# A minibinder against TsaE

The binder covered a mostly loop-built surface of TsaE, a tRNA threonylcarbamoyladenosine biosynthesis protein from the Bacteroidota/Chlorobiota group. Phenylalanines and prolines lay there among aspartates, with helix and strand residues completing the site.

Target sequence: MKLGKFTTKNQKETYDLGFRFADELKPGNVVALFGDLGAGKTEFIKGICAYFKVDELVNSPTFTIMNQYIGELDENEIPILHIDLYRIKKSSELKEIGFDEIIFSNDSIKLVEWADKAFGVLPPDTYSINISFKKNNENERIITID

Starting binder, 83 residues: EPTMTYEEALEALKRYLKWIKRKEGKKSKLYREYKKLVKLAEKEGKEKKIMLKILEEIAELVKGLPRVRKSVKKIAKAFEAAN

Modelled complex:
């Protein structure tokens, strides 16, 4: 899949884009998601999780900070760590939860919502997903994948 | 627009050094050259112009790794904005 800028017309297209993007992901990769509340970060993540055949209910772990799902890649189980940094207020809180060890691990795919809270902490090969609302259209999104 | 102090930028470069060591190995040319530039940043990088030059050299060094190069450029932009 070629990365870059996409326009999605609705929630289903945002989900489908996440599904298609997931083919780029391998164990150890990190995906950083940026965008305002309700922009579609979790819907994009649901698409990624569907690619990896996740059976669990996928919701943002705003209160627990992290959920772990079991995905499948080439008949092997792969941990998917869904992290939501919305409630993190200081970068020192990331250190307290052991974020470096989690985010730099080689055995999992990490999906990080509100990733601006981790600026400068993420691995250098992190994928960035920026989701914004298109002006004057509540259903459309502009999604930039880098 | 994110900003970074010298200390934050240096710490980010040190995290990347660990990542490069793991991916490329400690005997790789990339790791050894990157390590030299991080040490130079630690020694001389408190001066804005010197730090920006070092960050530019790092971006050129990692040009074969486009996402890594982009991440280094984000550090440089954030550092320039704060200093």
């Amino acid at each position: 899949m070629k990365l870059g800028k996409f326009t999605t017309k609705n929630q289903k297209e945002t989900y489908d884009l996440g599904f298609r993007f997931a083919d780029e992901l391998k164990p150890g990769n990190v995906v950083a998601l940026f965008g305002d509340l309700g922009a579609g970060k979790t819907e994009f993540i649901k698409g990624i999780c569907a690619y990896f055949k996740v059976d669990e209910l996928v919701n943002s772990p705003t209160f627990t900070i992290m959920n772990q799902y079991i995905g499948e890649l080439d008949e092997n189980e792969i941990p998917i760590l869904h992290i939501d940094l919305y409630r993190i207020k200081k970068s020192s809180e990331l250190k307290e939860i052991g974020f470096d060890e989690i985010i730099f691990s080689n055995d999992s795919i990490k999906l990080v919502e509100w990733a601006d809270k981790a600026f400068g902490v993420l691995p250098p090969d992190t994928y960035s997903i920026n989701i914004s609302f298109k002006k004057n259209n509540e259903n459309e999104r502009i999604i930039t994948i880098d | 627009e994110p900003t970074m102090t010298y200390e934050e930028a240096l710490e980010a470069l040190k995290r990347y050094l660990k990542w490069i060591k793991r991916k490329e190995g400690k005997k790789s040319k990339l790791y050894r050259e990157y390590k030299k530039l991080v040490k130079l940043a630690e020694k001389e990088g408190k001066e804005k112009k010197i730090m920006l030059k070092i960050l530019e050299e790092i971006a050129e060094l990692v040009k074969g790794l486009p996402r890594v190069r982009k991440s280094v450029k984000k550090i440089a932009k954030a550092f320039e904005a704060a200093n």

All structures and outcomes here were computed from models of the interface, and none was measured. Each candidate was made from the best design so far, called the working design, and compared with it.

## 1. Tyr16 to Val

Binder Tyr16, in helix 1, rested on target Pro124. Once Val was substituted, the binder was predicted to bind far more loosely. The candidate could not be placed reliably on the target, perhaps because valine was too short to stand in for the ring. Tyr16 stayed.

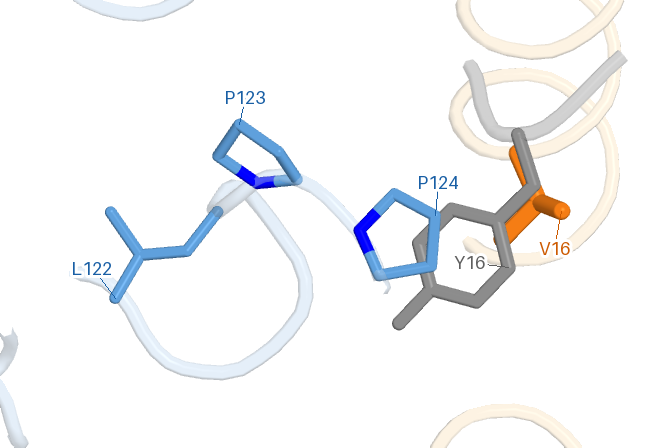
Tyr16 to Val, with the old side chain gray, the new one orange, and target Leu122, Pro123 and Pro124 blue. Only one of the repeated predictions is pictured each time, with dashes for its possible hydrogen bonds; some don't hold up in repeat predictions, and the text doesn't count them.

## 2. Ala12 to Thr

Binder Ala12, also in helix 1, only grazed target Gly120. With Thr installed, the candidate was predicted to be a superior binder. Thr12 sat against that glycine and hydrogen-bonded to its backbone. Glycine leaves its main chain accessible, which probably suited a short side chain bearing a hydroxyl. The replacement was carried forward.

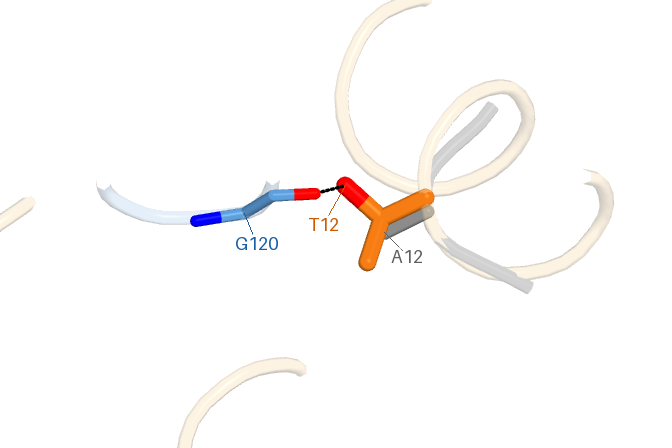
Ala12 to Thr beside target Gly120.

## 3. Tyr16 to Trp and Arg22 to Gln

In helix 1, Tyr16 lay on target Pro124, while Arg22 touched target Phe104 and Asn106 and hydrogen-bonded to the latter. For predicted binding, replacing them with Trp and Gln was beneficial.

Trp16 still covered target Pro124 and added a hydrogen bond to the backbone of target Leu122, whereas Gln22 hardly reached the arginine's partners. Binder Trp19 gained contact with target Pro123 but lost its hydrogen bond to target Asp125, and binder Ile75 met target Phe119. An indole can both pack and donate a hydrogen bond, a plausible advantage, though neither replacement could be credited alone. Both entered the working design.

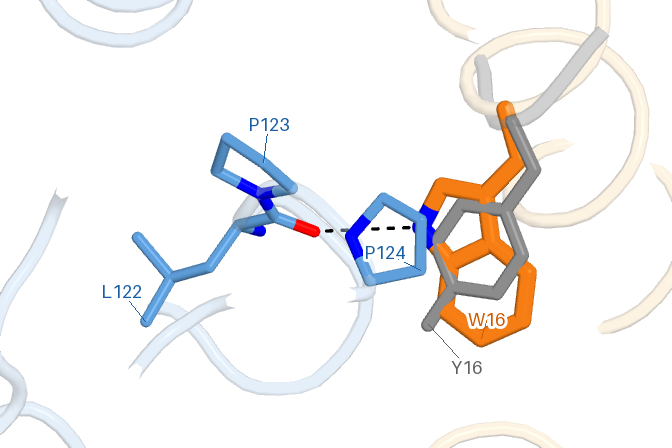
Tyr16 to Trp beside target Leu122, Pro123 and Pro124.

## 4. Ala78 to Leu

Binder Ala78, in helix 4, sat against target Phe119. In the model, Leu appeared highly detrimental to binding. It touched the same ring, but binder Pro2 no longer did, suggesting that the larger side chain crowded out a neighbor. Ala78 was retained.

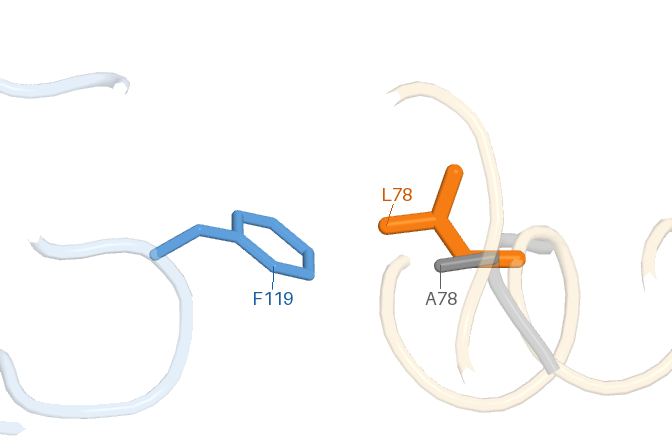
Ala78 to Leu beside target Phe119.

## 5. Trp16 to Phe

Binder Trp16 covered target Pro124 and hydrogen-bonded to the backbone of target Leu122. With Phe, the candidate ranked far below the working design in predicted binding. No dependable bound arrangement emerged. Phenylalanine is aromatic but has no side-chain donor, which may have been the problem. Trp16 stayed.

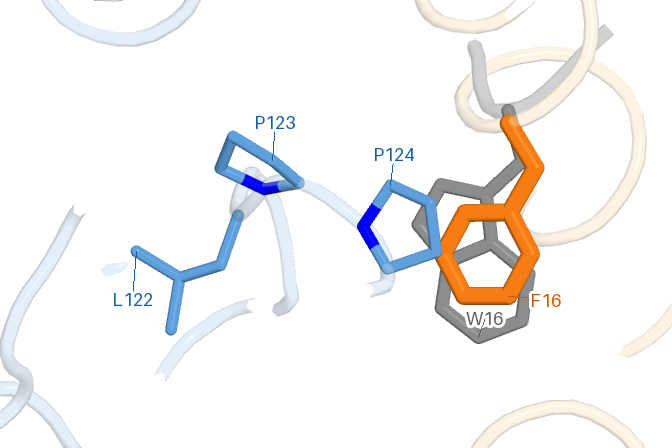
Trp16 to Phe beside target Leu122, Pro123 and Pro124.

## 6. Pro2 to Phe and Arg67 to Tyr

Pro2, in the binder's opening loop, touched target Phe119. Arg67, in helix 4, lay against target Asp125, Tyr127 and Asp146 and hydrogen-bonded to the Asp125 backbone. Once Phe and Tyr took their places, the binder was expected to bind far more loosely. Its position on the target was uncertain, so contacts could not show which replacement was responsible. Neither was kept.

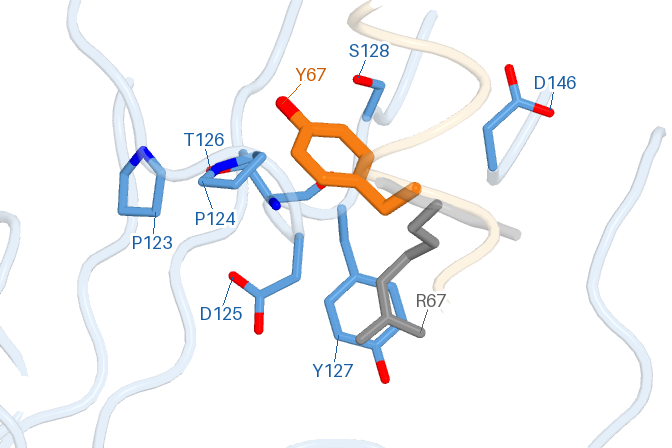
Arg67 to Tyr, overlaid on the earlier design's pose, near target Asp125, Tyr127 and Asp146.

## 7. Pro2 to Ile and Trp19 to Arg

Binder Pro2 touched target Phe119, and Trp19 in helix 1 spanned target Phe104, Pro123, Pro124 and Asp125. With Ile and Arg installed, the candidate was modelled as an inferior binder.

Each kept its predecessor's partners. Arg19 added a salt bridge to target Asp125 and a hydrogen bond to the backbone of target Gly28, and binder Arg15 bonded to the backbone of target Gly120. However, Arg19 also came near target Lys110. Repulsion between these positive charges, or loss of the broad indole, may have outweighed the gains, although Ile2 could have contributed. The pair was dropped.

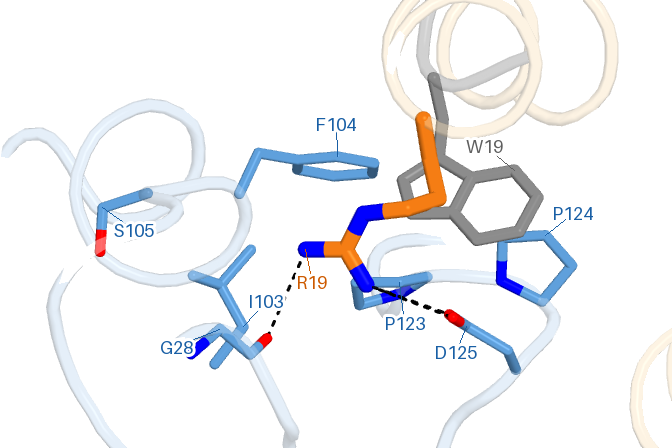
Trp19 to Arg among target Gly28, Phe104, Pro123, Pro124 and Asp125.

## 8. Val68 to Ile

Binder Val68, in helix 4, leaned on target Pro124 and Asp125. For computed binding, the change to Ile was inconsequential. Isoleucine met the same residues, so its extra carbon apparently fitted without adding anything useful. The working design kept Val68.

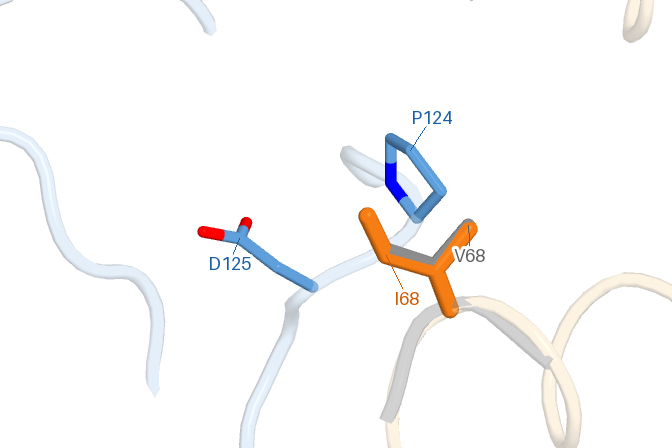
Val68 to Ile beside target Pro124 and Asp125.

## 9. Trp16 to Val

Binder Trp16 engaged target Pro124 and the backbone of target Leu122. Val appeared strongly detrimental to predicted binding. It still touched the proline, but the backbone hydrogen bond was gone.

Although binder Trp19 regained its hydrogen bond to target Asp125, binder Arg67, Val68 and Ile75 lost contact with target Asp146, Asp125 and Phe119, respectively. A small residue here seemed to unsettle helix 4 as well. The replacement was discarded.

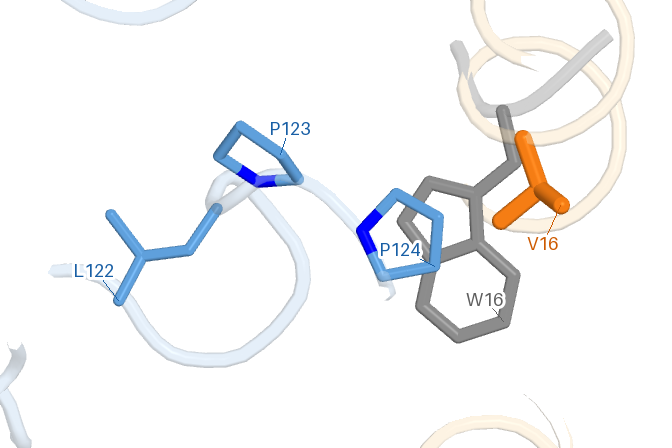
Trp16 to Val beside target Leu122, Pro123 and Pro124.

## 10. Glu57 to Lys

Binder Glu57, in helix 3, had no lasting contact with the target. With Lys, the candidate ranked above the working design in predicted binding. Lys57 had no lasting contact either, so the contacts did not explain the gain. A more positive binder might have suited the site's aspartates at long range. Lys57 was carried forward.

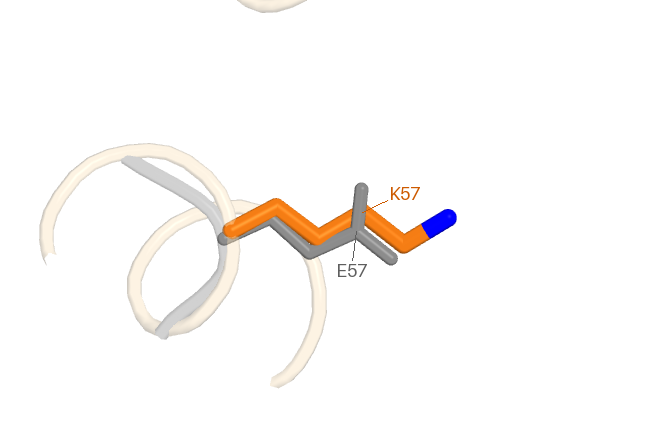
Glu57 to Lys, with no target residue near enough to draw.

## 11. Ala78 to Leu

In the working design that now held Lys57, Ala78 still adjoined target Phe119. Once Leu was introduced, the binder was predicted to hold the target far more loosely. Leu78 reached the ring while binder Pro2 and Ile75 both lost it, again suggesting crowding. Alanine remained.

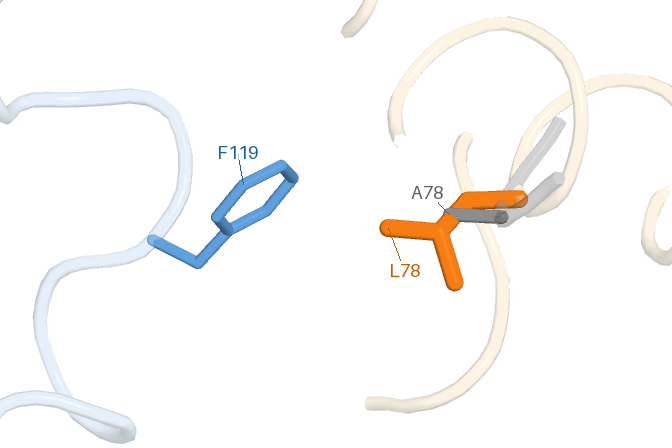
Ala78 to Leu next to target Phe119.

## 12. Val68 to Leu and Lys70 to Arg

In helix 4, Val68 touched target Pro124 and Asp125, and Lys70 formed a salt bridge with target Asp146. With Leu and Arg installed, the prediction was a greatly inferior binder.

Leu68 kept valine's partners, and Arg70 touched target Asp146 without the salt bridge. Preserving a charge does not guarantee the geometry of an ion pair. That loss may have mattered, but so may leucine's different branching. Neither replacement was adopted.

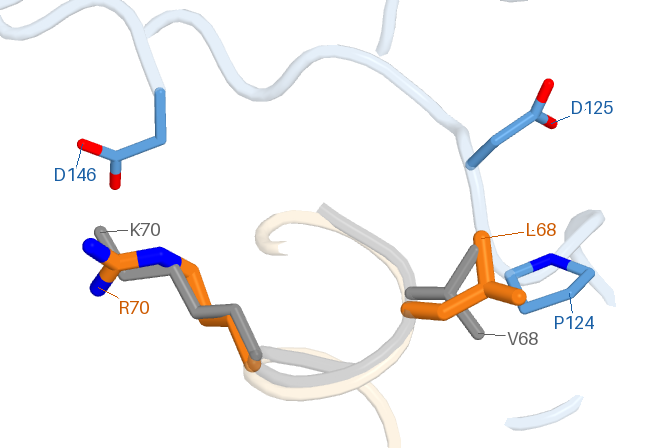
Val68 to Leu and Lys70 to Arg beside target Pro124, Asp125 and Asp146.

## 13. Ala82 to Ser

Binder Ala82, at the end of helix 4, made no persistent target contact. For modelled binding, Ser made little difference. It too stayed clear of the target, which probably explained the result, though binder Lys70 lost its close packing against target Asp146. Ala82 stayed.

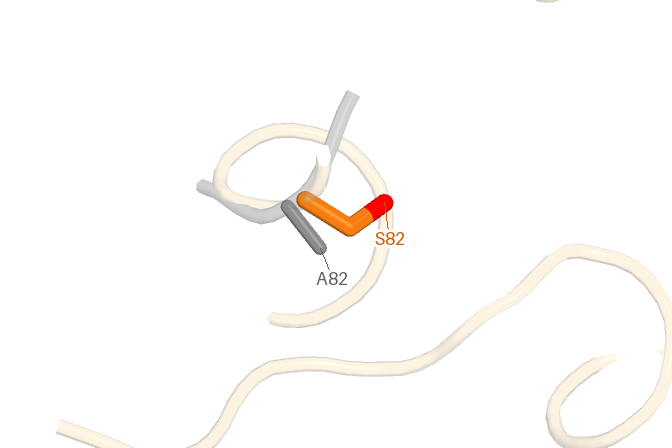
Ala82 to Ser, with no target residue near enough to draw.

## 14. Trp16 to Phe

With Lys57 present, binder Trp16 still lay on target Pro124 and bonded to the backbone of target Leu122. Phe appeared severely detrimental to computed binding.

This time the contacts could be read: the ring touched the proline but made no hydrogen bond. Binder Arg67 also lost its hydrogen bond to target Tyr127, and binder Ile75 left target Phe119. Since Tyr had outperformed Val, and Trp both Phe and Val, the position seemed to favor a large ring with a polar group. Trp16 was retained.

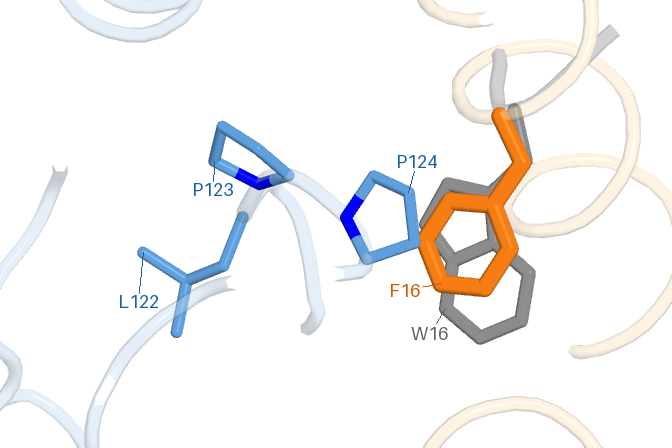
Trp16 to Phe next to target Leu122, Pro123 and Pro124.

## 15. Ser71 to Phe

Binder Ser71, in helix 4, nestled against target Pro124 and hydrogen-bonded to its backbone. With Phe, the candidate was predicted to rank far below the working design as a binder.

The ring reached target Phe119, Leu122 and Pro124 but gave up the hydrogen bond. Binder Trp19 lost target Pro123, and binder Arg67 lost its packing against target Asp125 and its bond to target Tyr127. Bulk here probably disturbed the surrounding fit, despite touching more of the target. Ser71 stayed.

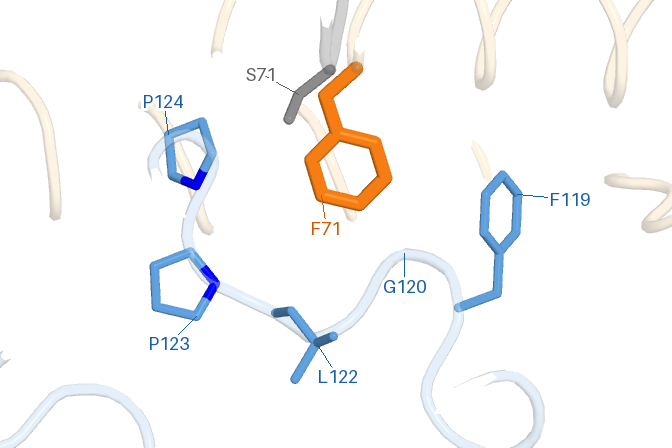
Ser71 to Phe among target Phe119, Leu122 and Pro124.

## 16. Arg67 to Tyr

Binder Arg67 stretched along target Asp125, Tyr127 and Asp146, hydrogen-bonding to Tyr127 and the Asp125 backbone. Once Tyr replaced it, the binder was expected to bind far more loosely.

Tyr67 touched the aspartates without those hydrogen bonds, and binder Val68 lost target Asp125. A new salt bridge from binder Glu11 to target Lys95 did not compensate. A flexible, positive donor probably suited this acidic patch better, and this replacement alone could have accounted for candidate 6. Arg67 was kept.

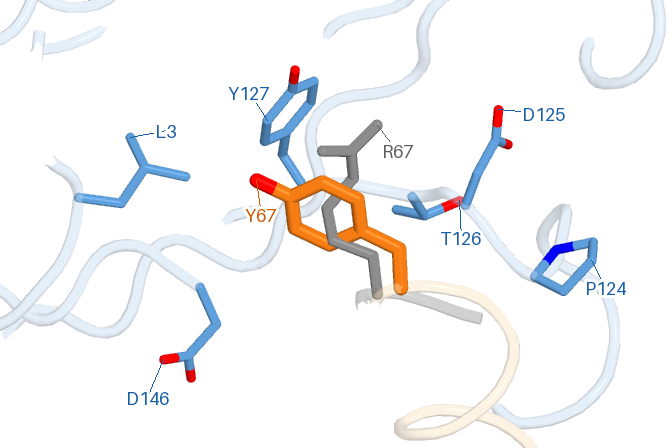
Arg67 to Tyr near target Asp125, Tyr127 and Asp146.

## 17. Met4 to Lys

Met4, in the binder's opening loop, rested on target Phe119. For predicted binding, Lys was very harmful. It only brushed the ring, and binder Thr12 lost its hold on target Gly120.

Binder Arg67 exchanged its bond to target Tyr127 for backbone bonds to target Thr126 and Asp146, while binder Lys18 met target Phe104. Putting a charge in place of a hydrophobic contact seemed to have shifted the whole interface. Met4 remained.

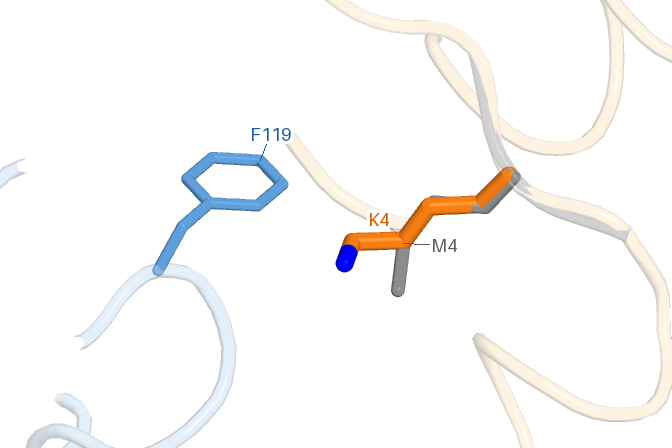
Met4 to Lys beside target Phe119, with the old binder overlaid on the new pose.

## 18. Pro2 to Tyr

Binder Pro2 lay against target Phe119. In the model, Tyr appeared inconsequential for binding. It kept that contact and also reached target Asp116, suggesting that this loop position had room for a ring but gained little from it. Pro2 was retained.

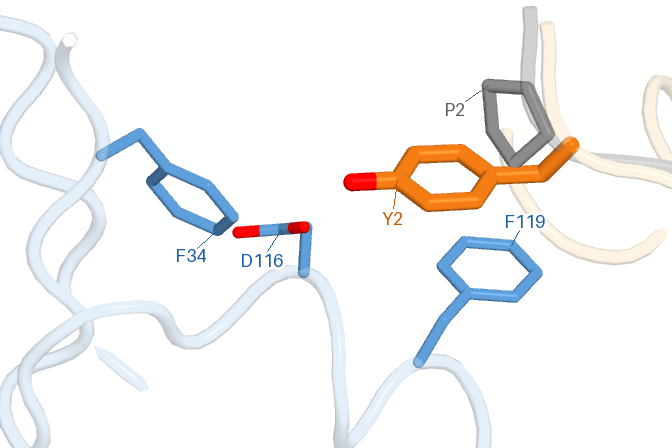
Pro2 to Tyr near target Phe34, Asp116 and Phe119.

## The final design

Candidate 10 was the best overall, carrying Ala12 to Thr, Tyr16 to Trp, Arg22 to Gln and Glu57 to Lys. It was predicted to bind far better than the starting design, with a confidently modelled interface.

Final sequence: EPTMTYEEALETLKRWLKWIKQKEGKKSKLYREYKKLVKLAEKEGKEKKIMLKILEKIAELVKGLPRVRKSVKKIAKAFEAAN

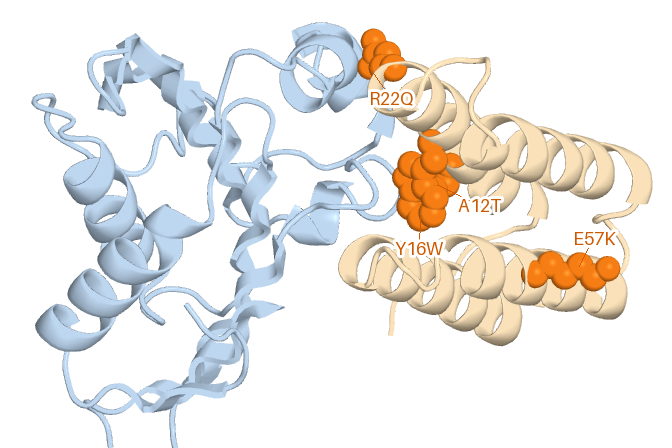
The final complex, with the target pale blue, the binder pale orange and side chains that differ from the start as orange spheres.

## What this target wants from a binder

The predictions favored side chains that both fitted against the target loop from Gly120 to Asp125 and hydrogen-bonded to its backbone. On the binder, these were small hydroxyl residues at 12 and 71, tryptophan at 16 and arginine at 67. Binder Trp19 and a beta-branched Val or Ile at 68 added nonpolar cover around target Pro124.

Around target Phe119, the models favored a hydrophobic cluster of binder Pro2, Met4, Ile75 and a small Ala78, with Tyr tolerated at 2. Binder Arg15 and Lys70 paired with target Asp100 and Asp146, respectively, and Lys was preferred to Glu at binder position 57, away from direct contact.

The predictions disfavored Val or Phe at binder position 16, bulk at 71 or 78, Tyr at 67 and Lys at 4. Arg at 19, Leu at 68 and Arg at 70 also warranted caution, though each was tested only alongside another replacement.